# Designing a minibinder against ElaA

The target was protein ElaA from Gammaproteobacteria. Its site was a largely helical surface of hydrophobic and charged side chains, bordered by loops.

Target sequence: MQWHNLTFAELTTAQLYELLRVRVDVFVVEQNCPYPELDGKDTLAGTRHLFATDTQANIVAYARILAPGVSYCESSIGRVLVAESARGSGVAQQLVQQAVETAKHYWPRVNIQIGAQAHLLNFYQRQGFEPVSETYLEDGIPHRDMLLKHS

Starting binder: QPFDLDSDEDVEEFLDYIESRLKAAARRKLAQNGGAGAAFSEDFIARFRRELRDLIDEHREMRRRRRQ

The 68-residue binder met this site with an N-terminal loop, two helices and the loop joining them. Each round tested swaps against the baseline, the best design so far. All structures and outcomes here were computed, and none was measured.

## Round 1: F48Y and E58D

The F48Y/E58D variant was predicted to bind about as well as the start, which remained the baseline. In the second helix, tyrosine kept phenylalanine's packing on target V24 and L38 and hydrogen-bonded to target E37. The shorter aspartate left target T43 and only grazed target F8. The new hydrogen bond brought no evident net gain.

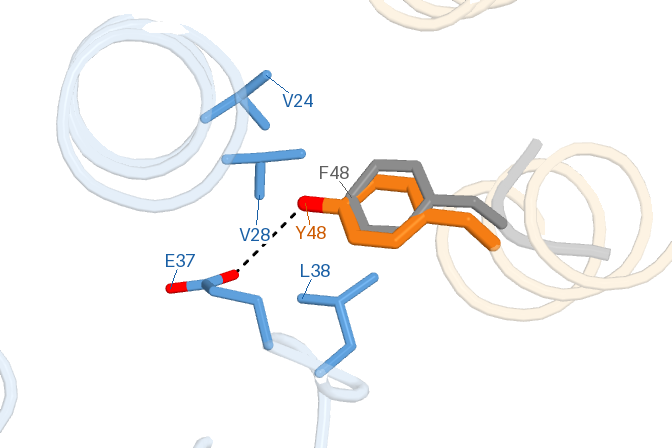
F48Y near target V24, V28, E37 and L38, with the old side chain gray, the new one orange and target residues blue. Each close-up shows one of several predicted models, with close polar atoms joined by dashes; the text goes by what most predictions agree on, which may be fewer bonds.

## Round 2: L22P and L52I

The sequence containing L22P and L52I bound more loosely in the model and was dropped. Proline still touched target V28, but it tends to strain a helix, here the first. In the second helix, isoleucine kept leucine's contact with target L38 but lost target L20. Either swap could have been responsible.

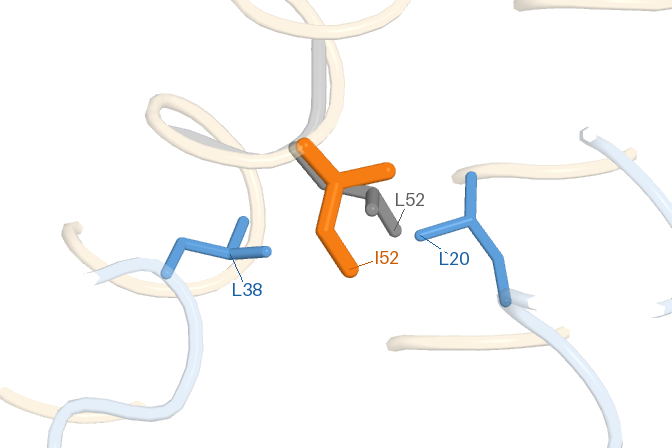
L52I beside target L20 and L38.

## Round 3: D4P

Calculations indicated that D4P favored complex formation, and it entered the baseline. Aspartate had packed on target T13 and A14, which proline merely brushed. However, binder P2 now reached target A14, E18 and A57. Proline restricts the backbone, so it may have helped by positioning the N-terminal loop.

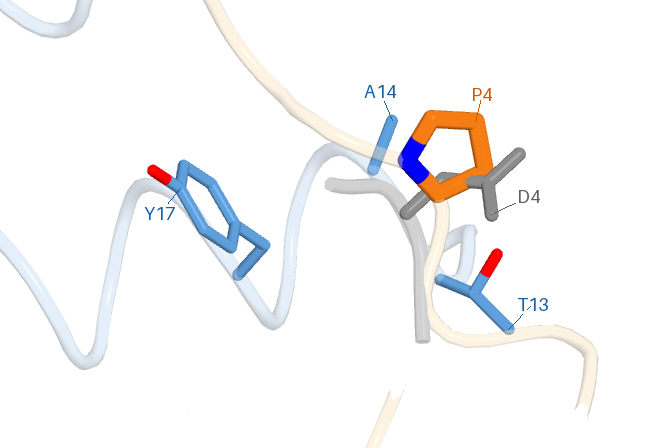
D4P near target T13, A14 and Y17.

## Round 4: R47N

The R47N variant was predicted to associate as readily as the baseline and was not kept. Neither side chain made lasting target contact from this second-helix position, which probably explained why the charge was dispensable.

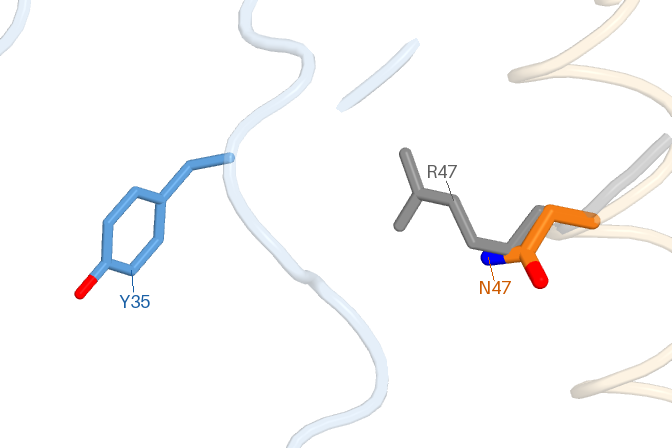
R47N with target Y35.

## Round 5: P4L and L55V

Predicted binding with P4L and L55V fell far below the baseline, so both were discarded. Leucine 4 made a backbone hydrogen bond to target T13, but binder P2 lost its hold on the target. In the second helix, the shorter valine kept target F8 and lost target L20. A looser loop or thinner packing could have contributed.

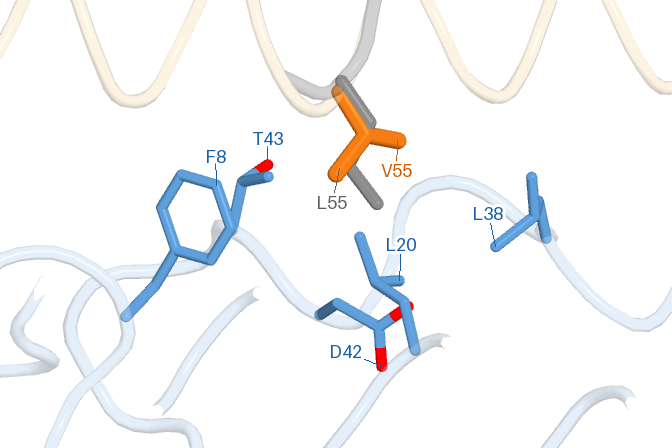
L55V among target F8, L20, L38, D42 and T43.

## Round 6: P2F

The P2F variant was predicted to bind worse and was set aside. Proline had touched target A14, E18 and A57, whereas phenylalanine lay against target A14 and Y17. Binder L5 also lost its backbone hydrogen bond to target T13, suggesting that the bulky ring unsettled the loop.

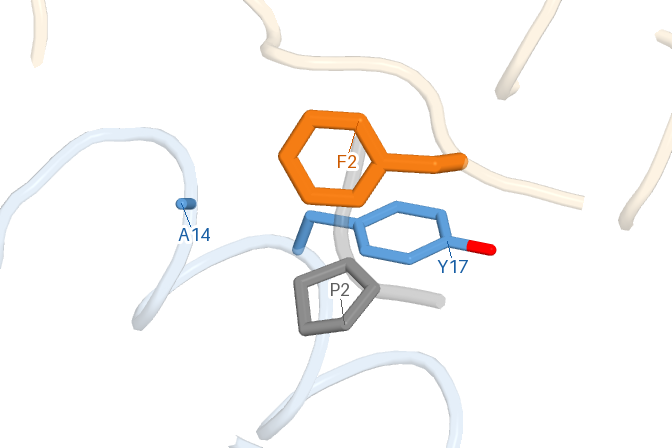
P2F near target A14 and Y17, with the old binder laid onto the new pose.

## Round 7: D6N and F44G

The sequence containing D6N and F44G bound more loosely in the model, leaving the baseline unchanged. Asparagine lost aspartate's hydrogen bond to target T13, and nearby binder P2 disengaged. Glycine, a poor helix former, gave up the second helix's phenylalanine packing on target V28 and P34. Their separate costs were unresolved.

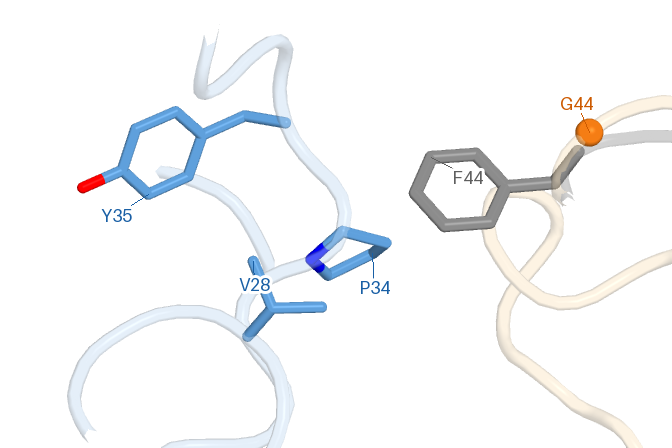
F44G beside target V28, P34 and Y35.

## Round 8: F44V

Calculations indicated that F44V was neutral toward complex formation, and it was not retained. Valine kept target P34 and exchanged target V28 for Y35. A smaller hydrophobic side chain apparently sufficed against this target loop.

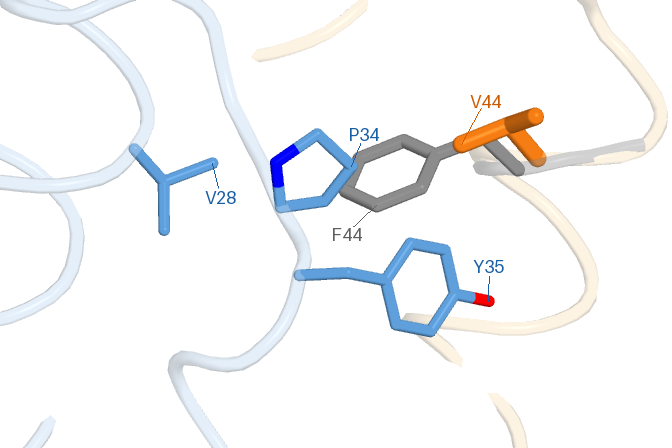
F44V beside target V28, P34 and Y35.

## Round 9: F3P and D57L

The F3P/D57L variant was predicted to associate more readily and became the baseline. Proline 3 packed on target Y17, as phenylalanine had, while position 57 in the second helix had no lasting target contact before or after. Binder L55 even lost target L20, so contacts did not explain the gain. A stiffer loop or leucine's helix preference might have helped, but neither swap was tested alone.

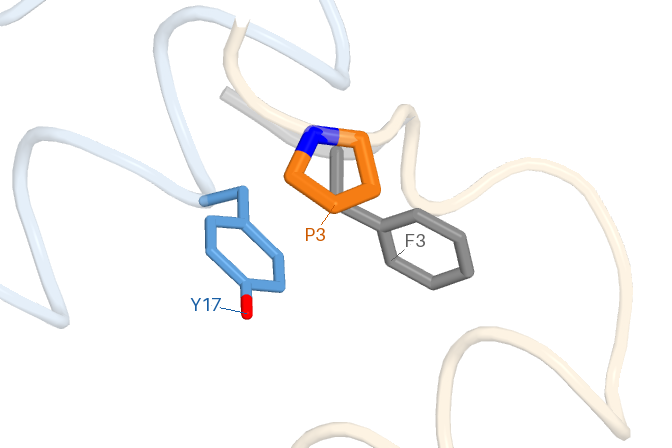
F3P against target Y17.

## Round 10: F14T and R66F

Predicted binding with F14T and R66F greatly underperformed the baseline, and neither was kept. In the first helix, phenylalanine had spanned target Y17, L20 and R21, but the small, polar threonine reached only Y17. Near the C-terminus, phenylalanine 66 kept target A9 but lost arginine's hydrogen bond to its backbone and the packing on target E10. Binder P2 also shifted to target Y17. Lost hydrophobic cover was a plausible cause.

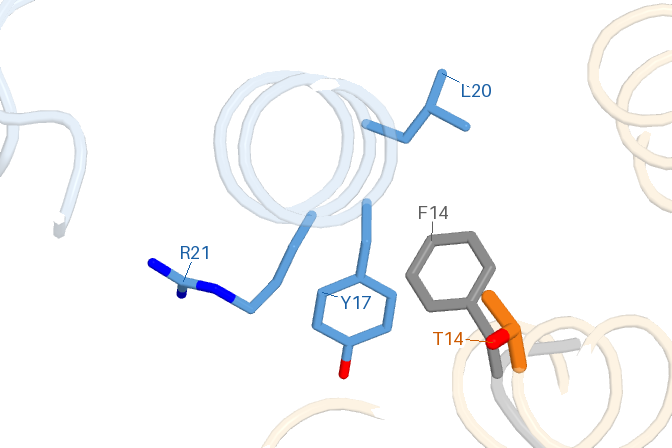
F14T beside target Y17, L20 and R21.

## Round 11: E51V and H59F

The E51V/H59F variant was predicted to bind far worse and was rejected. In the second helix, valine packed on target L38, which glutamate had only skimmed. Phenylalanine kept histidine's packing and added target T12, but could not hydrogen-bond to the backbone of target F8 and L11. Covering those polar groups without a partner may have been costly. Binder P2 also lost its contacts.

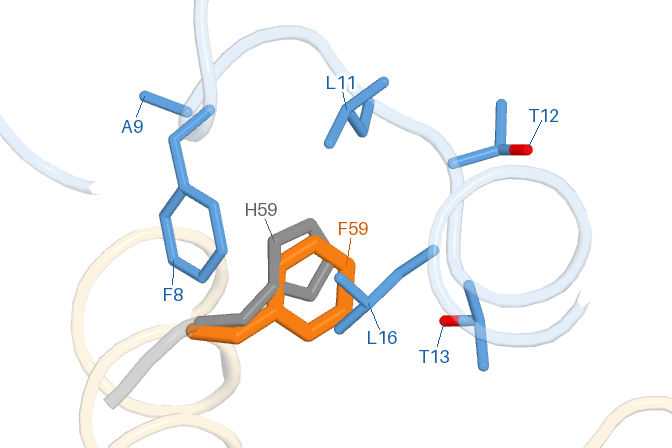
H59F among target F8, A9, L11, T12, T13 and L16.

## Round 12: R21M and E51I

The sequence containing R21M and E51I bound about as tightly in the model, so the baseline stood. In the first helix, methionine replaced the salt bridge to target D25 with packing on target D25 and V29. Isoleucine packed on target L38 more fully than glutamate. Either the salt bridge mattered little or the new packing compensated.

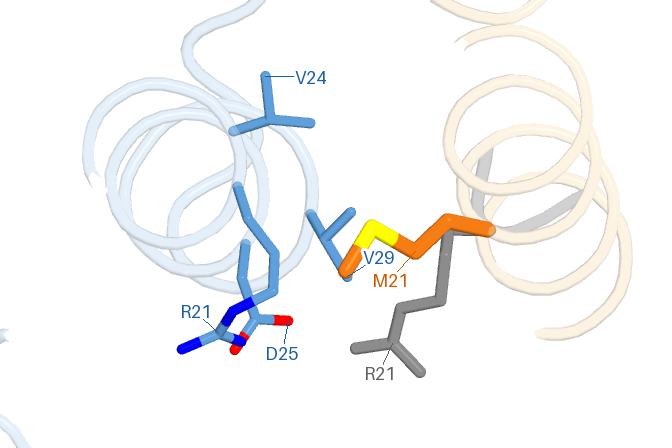
R21M near target R21, V24, D25 and V29.

## Round 13: E58Q

Calculations indicated that E58Q was neutral toward complex formation, and glutamate stayed. Both side chains packed on target T43, so this contact apparently needed no negative charge.

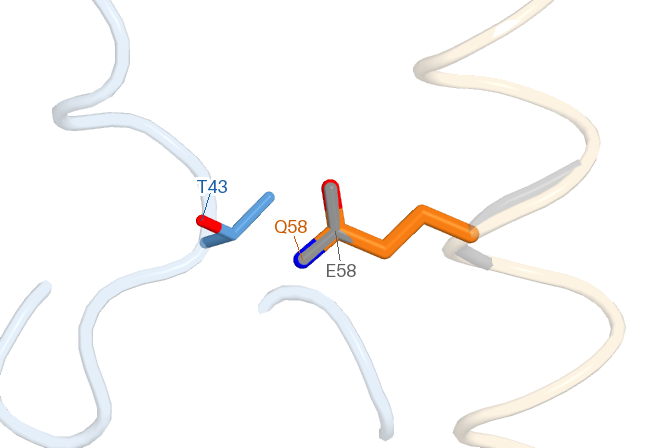
E58Q beside target T43.

## Round 14: P4V and E58L

The P4V/E58L variant was predicted to associate as readily as the baseline and was not adopted. Like proline, valine brushed target T13 and A14, and it also grazed target Y17, while binder P2 lost only target A14. Leucine took over the packing on target T43. With proline now at position 3, the loop may have depended less on proline 4.

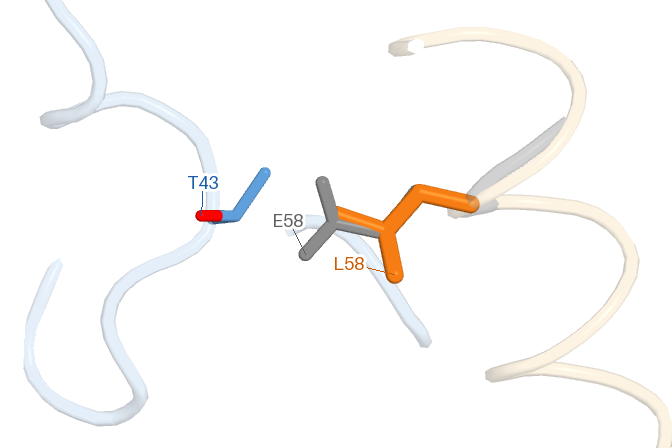
E58L beside target T43.

## Round 15: L5M

The predicted binding of L5M paralleled the baseline, so leucine remained. Methionine preserved the loop's packing on target L16 and Y17 and its backbone hydrogen bond to target T13. Either hydrophobic chain seemed to fit this patch.

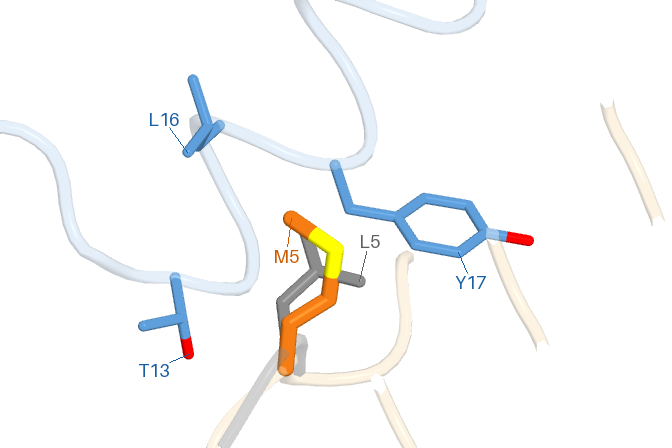
L5M near target T13, L16 and Y17.

## Round 16: H59N

The H59N variant was predicted to bind worse and was dropped. Asparagine kept the hydrogen bonds to the backbone of target F8 and L11 but lost packing on target L11 and T13. Together with round 11, this suggested that histidine suited the position by offering both a ring and polar nitrogens.

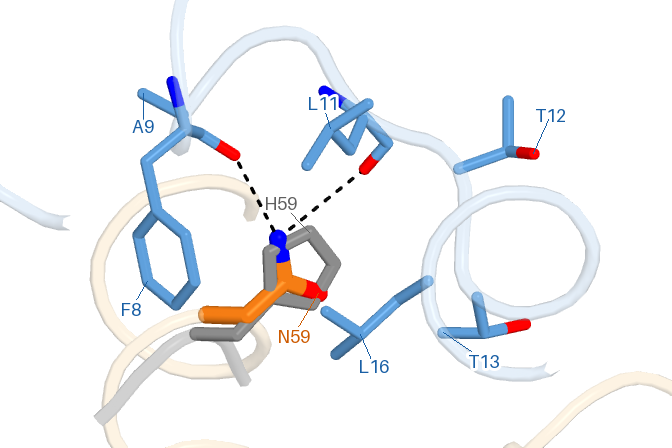
H59N among target F8, A9, L11, T12, T13 and L16.

## Round 17: E58K

The sequence containing E58K bound with essentially unchanged tightness in the model and was not kept. Lysine packed on target T43 as glutamate had, so even charge reversal seemed unimportant here.

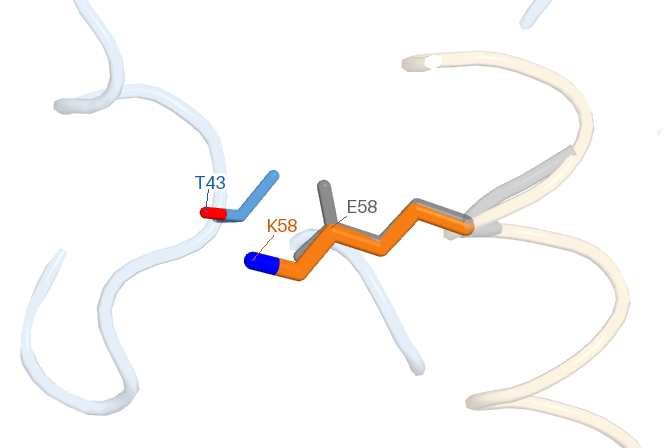
E58K beside target T43.

## Round 18: R66L

Calculations indicated that R66L was neutral toward complex formation, and arginine stayed. Leucine still touched target A9 but lost the hydrogen bond to its backbone and the contact with target E10. These therefore looked dispensable, making F14T the likelier cause in round 10, although phenylalanine 66 was never tested alone.

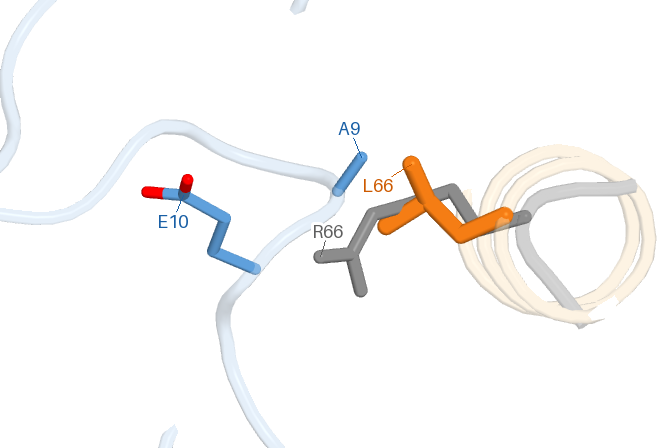
R66L beside target A9 and E10.

## Round 19: F48N

The F48N variant was predicted to associate about as readily as the baseline, which stood. Asparagine gave up all of phenylalanine's packing on target V24, E37 and L38. Meanwhile, binder F44 gained target V28 and binder L55 regained target L20, which may have offset the loss.

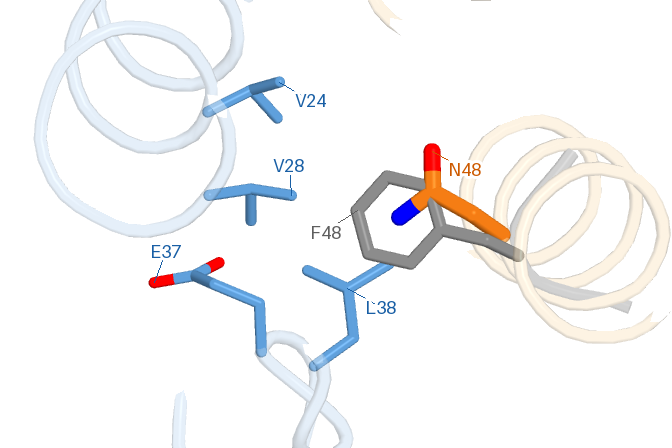
F48N near target V24, V28, E37 and L38.

## What the target wanted

The best design was the round 9 baseline, carrying F3P, D4P and D57L. It was predicted to bind far better than the start, with a confidently modelled interface.

Final binder: QPPPLDSDEDVEEFLDYIESRLKAAARRKLAQNGGAGAAFSEDFIARFRRELRDLILEHREMRRRRRQ

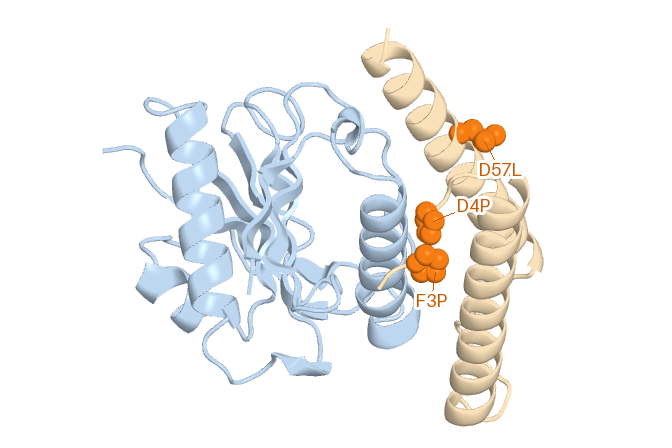
The final complex, with the target pale blue, the binder pale orange and side chains that differ from the start as orange spheres.

The predictions favored a proline-rich N-terminal loop, with binder P2 against target A14, E18 and A57, and leucine or methionine at binder position 5 against target L16 and Y17. They also favored histidine at binder position 59, combining packing with hydrogen bonds to the target backbone. Evidence from paired swaps supported keeping the large hydrophobic binder F14 and L52 over target L20 and its neighbors. Valine served as well as phenylalanine at binder position 44, and binder positions 47, 48, 58 and 66 tolerated quite different chemistry.

The clearest swaps to avoid were P2F and H59N, each unfavorable alone. Combinations that put proline or glycine into a helix, shrank binder F14 or L55, or made binder position 59 nonpolar also fared worse. Overall, the predictions favored a well-seated loop and preserved packing over simply adding contacts.